Target, a cysteine hydrolase from Parasedimentitalea marina: MLSLVLRCLLAQPKHRDLRLAYSTHMYTPQDFDNWESLNGIDKVMFDNKMFAQGTWGHDYHPELRPDDNTIVMNPHKGLSNFWSGDAAIQLRQYGIETVIMYGMSANMCVESHARDAIENGFDVMLVADATAAAGDAAHDAAMTNFEFLAHEVVTTEQVMKRLREAKAGE

Starting design, a 66-residue minibinder: NGVILRIQPIHVYLTIYMNSGKYNLSFEGIMKVMERLKDEKIQEKLKKMTLEEVAEEIEKIVKEVQ

The two are predicted to dock like this:
């Protein structure tokens, strides 16, 4: 059976007022050649050339390529698109108030994006069963933090049910 | 007035995290999987697979590094 995260990534709501948005991590040769203050996971990512521009690792699988309605944010550095990317201005220009959030890693990029979104005045709805982390302890730590951080913590099924009910009520 | 924000829908995250919950992969285990995925022959093979086939192929690699 496919993992819950993969299943959520394949589920795309066909709803006019609810778009997908993509946030991706990417480092350029200029970053790799010149950055000096590497801490924690940044050092690991740099030592292993993770997310290098133009590599397979940063590219999309064909089934996950964004379509014309997807908000494709500029790739970010570090752990959050709100700091080094255009997440805030993109979401504001689309009139977004609530961010239904999921992905990888729950305790790193997902949590960092959520904290920044909250600090920027967005409501965050975390889809808990659509997140993954490096081991159960890391995932549990993230879920504990989200109990205090998120506007709401939900499952994939709960989100899909709400989307179906919203469409039916139209 | 919502958006569904997908964080890191890219190959490196998908392939190393597809089975992480099922196998409780540590960070060290994930890095071993990543080292295997640097092989361009494996990368080219994965590009031509469906996501379900990718998940099965990555599961084999996960079992090998454990």
């Amino acid at each position: 059976m496919l993992s819950l995260v993969l299943r959520c990534l394949l589920a795309q709501p066909k709803h006019r007022d609810l778009r997908l948005a993509y946030s991706t991590h990417m480092y350029t040769p200029q970053d790799f050649d010149n950055w000096e203050s590497l801490n924690g996971i940044d050092k690991v990512m740099f030592d292993n050339k993770m997310f290098a521009q133009g590599t397979w690792g940063h590219d999309y699988h064909p089934e996950l390529r964004p379509d014309d309605n997807t908000i494709v944010m500029n790739p970010h550095k570090g752990l959050s698109n709100f700091w080094s990317g255009d997440a805030a201005i993109q979401l504001r220009q689309y009139g977004i108030e609530t961010v239904i959030m999921y992905g990888m890693s729950a305790n790193m990029c997902v949590e960092s994006h959520a904290r920044d979104a909250i600090e920027n005045g967005f409501d965050v709805m975390l889809v808990a069963d659509a997140t993954a982390a490096a081991g159960d302890a890391a995932h549990d730590a993230a879920m504990t933090n989200f109990e205090f951080l998120a506007h709401e913590v939900v499952t994939t099924e709960q989100v899909m049910k709400r989307l179906r009910e919203a469409k039916a009520g139209e | 007035n919502g958006v569904i924000l997908r964080i890191q829908p890219i190959h490196v995250y998908l392939t190393i995290y597809m089975n992480s919950g099922k196998y409780n992969l540590s960070f060290e285990g994930i890095m071993k999987v990543m080292e295997r995925l640097k092989d361009e022959k494996i990368q080219e093979k994965l590009k031509k697979m469906t996501l379900e086939e990718v998940a099965e192929e990555i599961e084999k690699i996960v079992k090998e590094v454990q």

At the outset, the binder's first strand lay between target stretches R19–S23 and T98–M104, hydrogen bonding to both backbones. Its helices and loops reached target W56–L64, V44–F51 and A134–D136. All structures and outcomes here came from computation, and no affinity was measured.

The first round tried Y13K+F27Y+A55F. Binder F27 rested on target V44, while Y13 and A55 had no steady partner. The model judged the result far less likely to bind. It found no reliable pose, so contacts could not explain the loss.

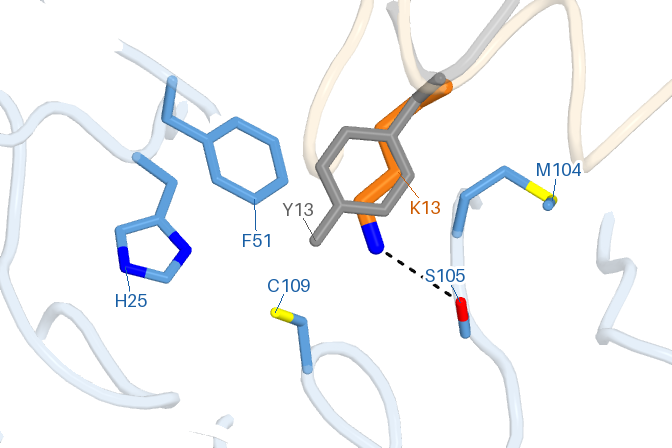
Y13K near target F51 and M104, with the old side chain gray, the new one orange and target residues blue. Here and below, any dashes link polar atoms that lie close in one sampled model; some don't hold up in repeat predictions, and the text doesn't count them.

L5Q+Y17K followed. Binder L5 lay against target A21, M73 and V99, and Y17 made no lasting contact. Predicted chances of binding fell sharply, leaving no dependable pose. A polar glutamine probably suited that greasy pocket poorly, though Y17K was not tested separately.

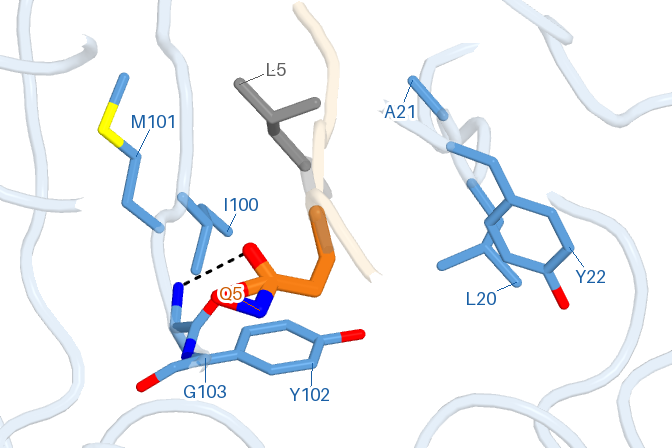
L5Q among target L20–Y22 and I100–G103.

In Y13R+S26A+Q43R, the old Y13 was free of the target, S26 grazed target A134, and Q43 leaned on target W56. This design was less likely to bind, by the model. R13 reached target F51 and M104, R43 kept W56, and binder N24 lost target D136. A charge against nonpolar residues may have been costly.

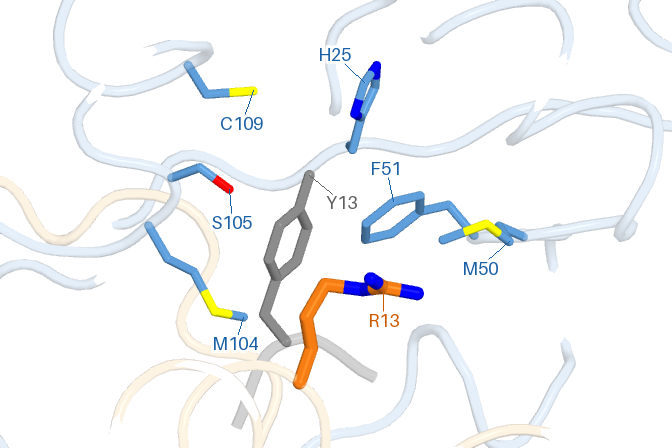
Y13R beside target F51 and M104.

H11F+Y13R replaced the same tyrosine and a histidine touching target W56 and G57. The model rated binding less likely. F11 met target W56 and D59–H61, and R13 again met target F51, but binder N24 and L25 lost links to target D136 and G135. Both designs with R13 thus loosened that loop, which may explain their decline.

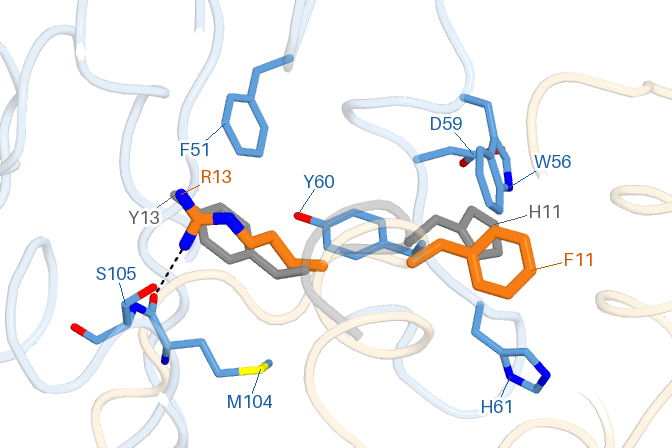
H11F+Y13R with target F51, W56 and D59–H61.

P9M+T50V changed two loop residues, P9 brushing target S23 and T24, and T50 brushing target H61 and E63. Binding became much less likely in the prediction. No trustworthy pose emerged to show why.

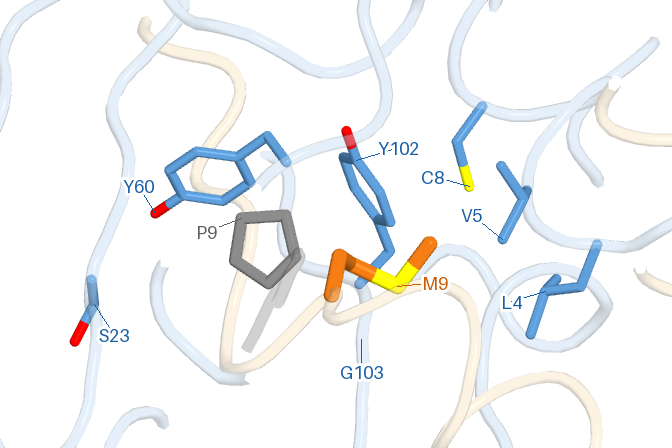
P9M near target S23, Y102 and G103.

Next came N1I+N24E+M49A. Binder N1 had backbone bonds to target E97 and T98, N24 sat against target G135 and D136, and M49's backbone bonded to target H61. By the model, the variant was far less likely to bind. A49 kept its bond, but I1 lost the strand pairing and E24 put a negative charge beside target D136. Fraying and repulsion could both have contributed.

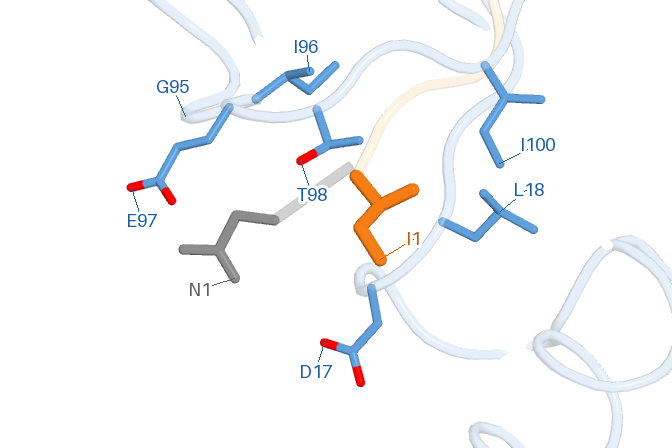
N1I near target D17, L18 and I96–T98.

Before G2I+I10F+V12E, binder G2 only skimmed the target around D17–R19, I10 touched target F51 and H58, and V12 bonded to target G57 through its backbone. The model found this design more likely to bind, and all three swaps were kept. I2 paired with the backbone of target D17 and R19 and covered target L18 and I100. F10 met target F51 and M104, while E12 added a bond to target H61's backbone. Isoleucine favors strands and plausibly firmed the pairing, but its share was not isolated.

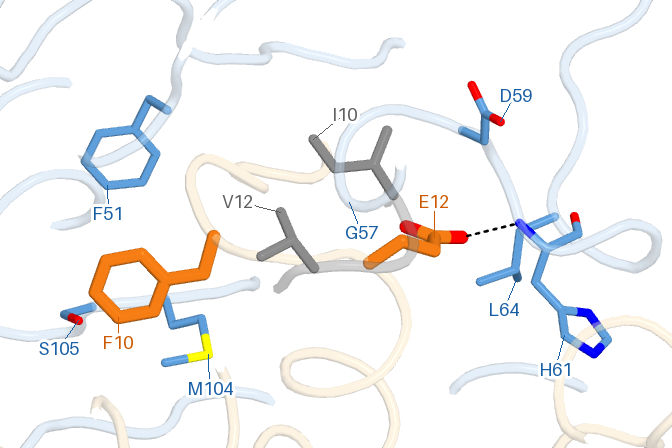
I10F+V12E with target F51, G57, H61 and M104, the earlier binder overlaid on the new pose.

I16V+F27Y altered binder I16, which lay on target H61 and L64, and F27, on target V44. It came out less likely to bind than the best design so far, by the model. Y27 gained a hydrogen bond to target N48, but V16 lost H61 and scarcely reached L64. The shorter side chain may have left a gap.

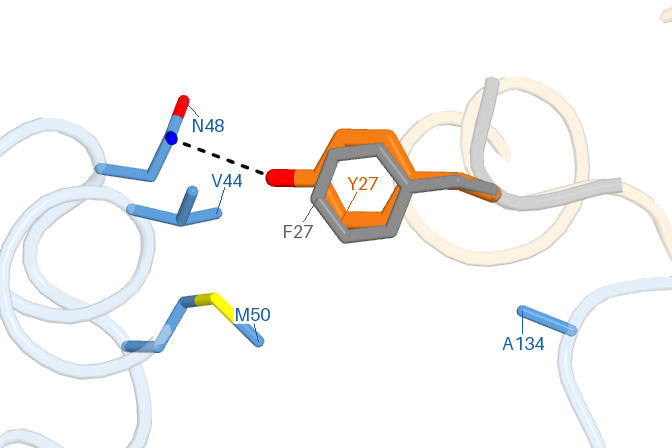
F27Y beside target V44 and N48.

For Y17D+Q43H, the old Y17 grazed target L2 and Q43 rested on target W56. The modelled likelihood of binding dropped. D17 had no steady partner, H43 left W56, and binder T15 lost target M104. Aspartate is poor in mid-helix and might have unsettled the binder's first helix.

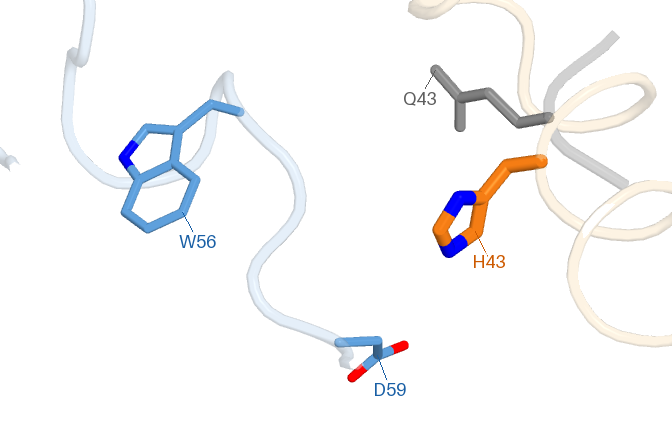
Q43H near target W56 and D59.

M18P+A55S replaced M18, which nestled against target M104 and A132, and A55, at the fringe of target L2. The design was far less likely to bind, according to the model. P18 lost both partners, and binder I2 lost its bond to target R19. Proline cannot donate a backbone hydrogen bond and probably distorted the helix.

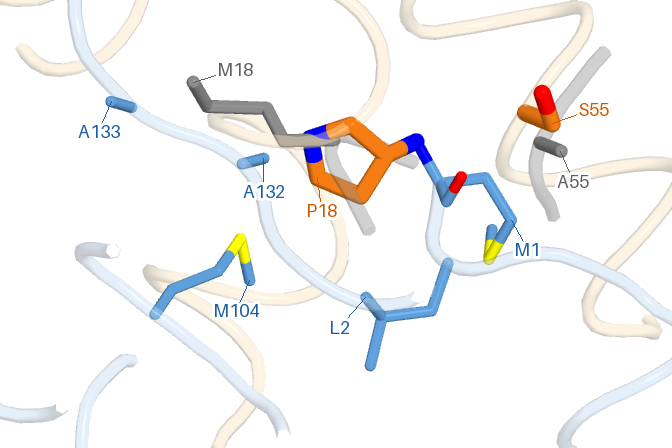
M18P+A55S with target M1, L2, M104 and A132.

V3E+F10I changed V3, enclosed by target R19–A21, I96 and V99, and F10, on target F51 and M104. The predicted chance of binding fell steeply. I10 retained both partners, and E3 kept its strand pairing but lost V99 and lay against target L91 and I96. Burying a carboxylate there was the likelier problem.

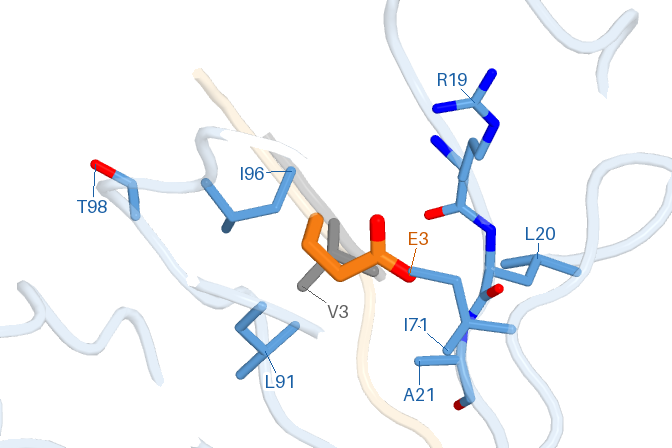
V3E among target R19–A21, L91 and I96.

With S26Q+Q43N, the outgoing S26 skimmed target A134 and G135, and Q43 touched target W56. Binding was about as likely as before, by the model, and the swaps were not kept. Q26 stayed peripheral and N43 let go of W56. That contact appeared dispensable, so its loss probably did not explain the Y17D+Q43H result.

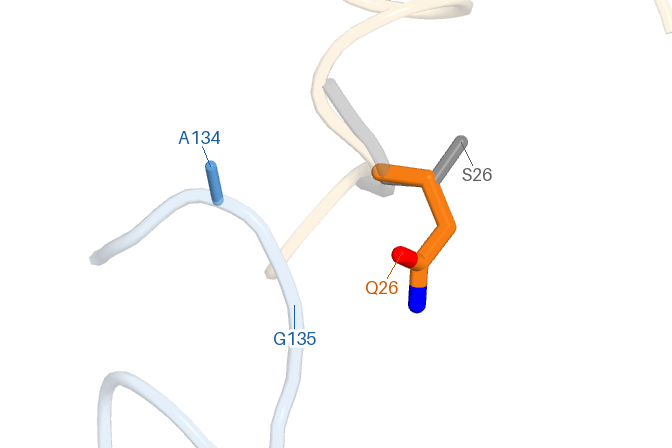
S26Q beside target A134 and G135.

I7Y+E12L came next. Binder I7 filled a pocket of target M101, C109, V110 and H113, while E12 bonded to target G57 and H61. The model made this variant much less likely to bind. Y7 was out of the pocket, neighboring strand bonds broke, and L12 touched only target L64. Tyrosine was probably too large, although losing E12's bonds could also have mattered.

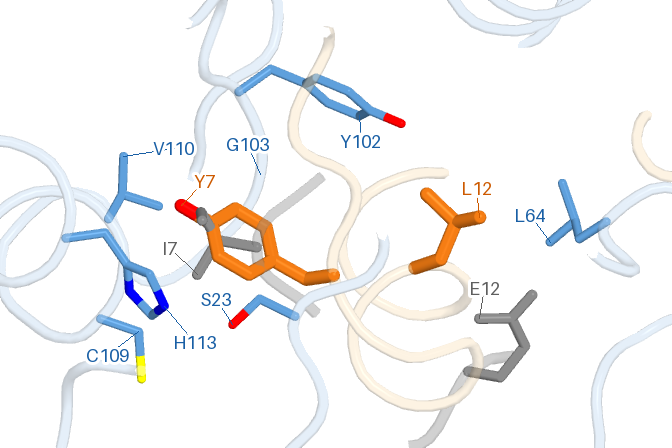
I7Y+E12L with target L64, C109, V110 and H113.

In Q8R+S20E, the original Q8 paired with target S23 through its backbone, and S20 touched target L2. Binding was predicted to be more likely, making this the best design so far. R8 kept the pairing and bonded to the backbone of target G57–D59, while E20 bonded to that of target S3 and L4. Arginine's reach suits backbone carbonyls and glutamate accepts bonds from backbone amides, so either could have helped.

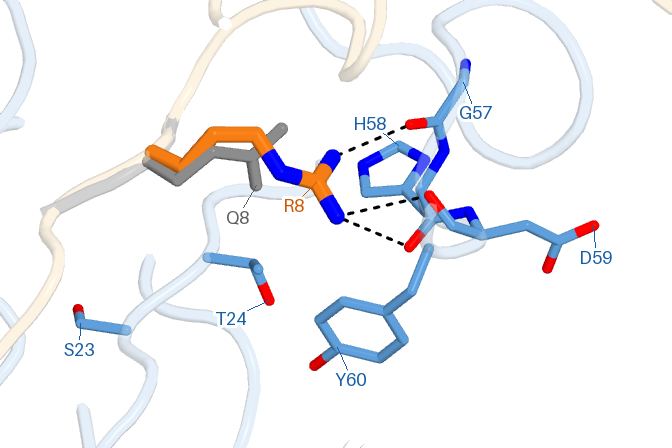
Q8R near target S23 and G57–Y60.

R6I+P9L replaced R6, lying along target Y22 and Y102, and P9, by then against target H25, F51, M104 and C109. The outcome was a design far less likely to bind, by the model. I6 kept both tyrosines and L9 still met F51 and M104, but binder R8 lost its bonds to target G57 and H58. Extra bulk at position 9 may have shifted the turn, consistent with P9M.

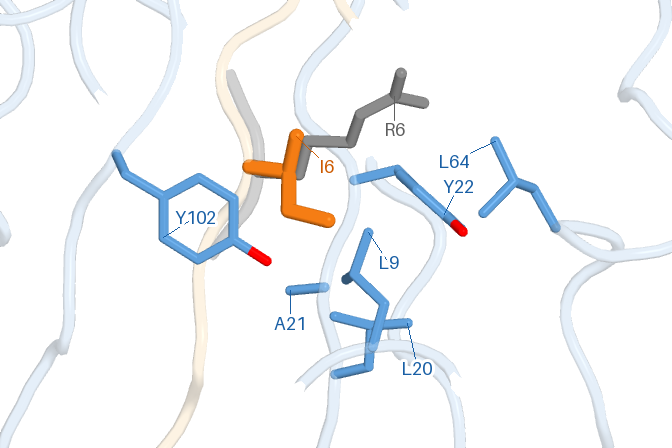
R6I beside target L20, Y22 and Y102.

P9G+N19I changed that proline and N19, which touched target Y102 and bonded to target G103's backbone. The model considered binding more likely, and both swaps were carried forward. G9 formed a backbone bond with target M104, and I19 settled against target L6, G103, M104, A130 and T131, although binder F10 left target F51. Glycine's flexibility and free amide, along with isoleucine's nonpolar surface, plausibly improved the fit.

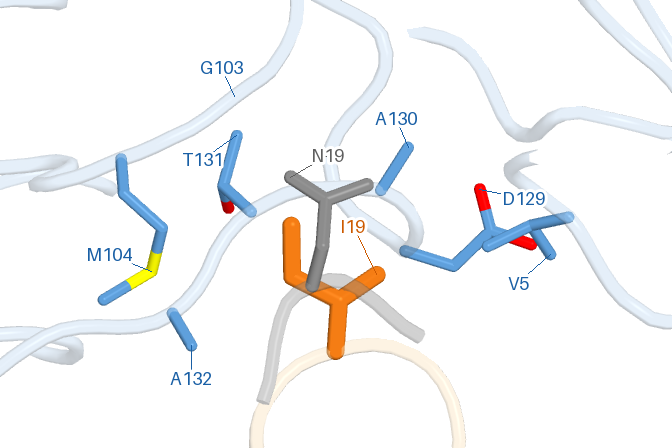
N19I among target G103, M104, A130 and T131.

R6L+E20W replaced the arginine on target Y22 and Y102 and the glutamate now bonded to the backbone of target V5 and L6. Binding was much less likely, the model indicated. L6 of the binder kept the tyrosines, but W20 turned to target A132–A134, abandoning those bonds. Both nonpolar replacements of R6 also coincided with binder R8 losing target H58, suggesting a role for arginine that was never isolated.

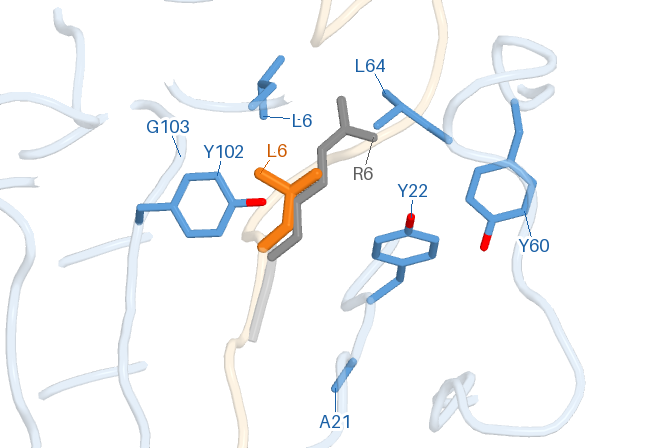
R6L beside target Y22 and Y102.

The best design overall carried G2I+Q8R+P9G+I10F+V12E+N19I+S20E. It had a confident predicted interface and, by the model, was far more likely to bind than the start.

Final sequence: NIVILRIRGFHEYLTIYMIEGKYNLSFEGIMKVMERLKDEKIQEKLKKMTLEEVAEEIEKIVKEVQ

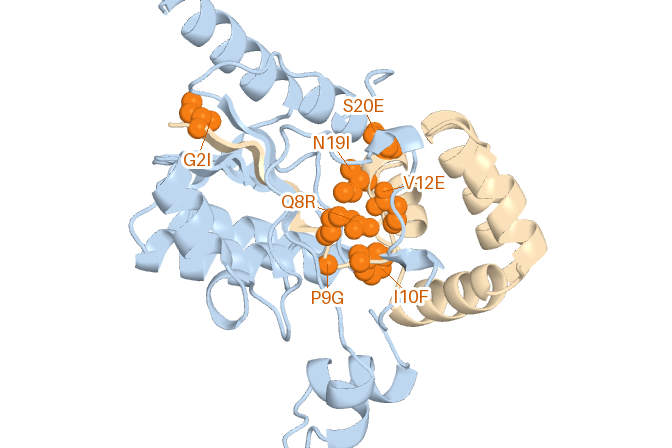
The final complex, with the target pale blue, the binder pale orange and side chains changed from the start as orange spheres.

The predictions favored a binder strand paired on both edges, with target D17–S23 and E97–M104. Along it they preferred aliphatic side chains at binder positions 2, 3, 5 and 7, arginine at 6 and 8, and glycine at 9. Beyond the strand, they favored F10, M18 and I19 around target M104, I16 against target H61 and L64, and glutamates at 12 and 20 bonding to the target's backbone. Binder positions 26 and 43 tolerated a change to other neutral, polar residues.

The designs the model disfavored had polar or charged groups at binder positions 3 and 5, bulk at 7, 9 or 20, a positive charge at 13, proline in the first helix, or an acid beside target D136. Because every round combined swaps, these single-position preferences remain inferences.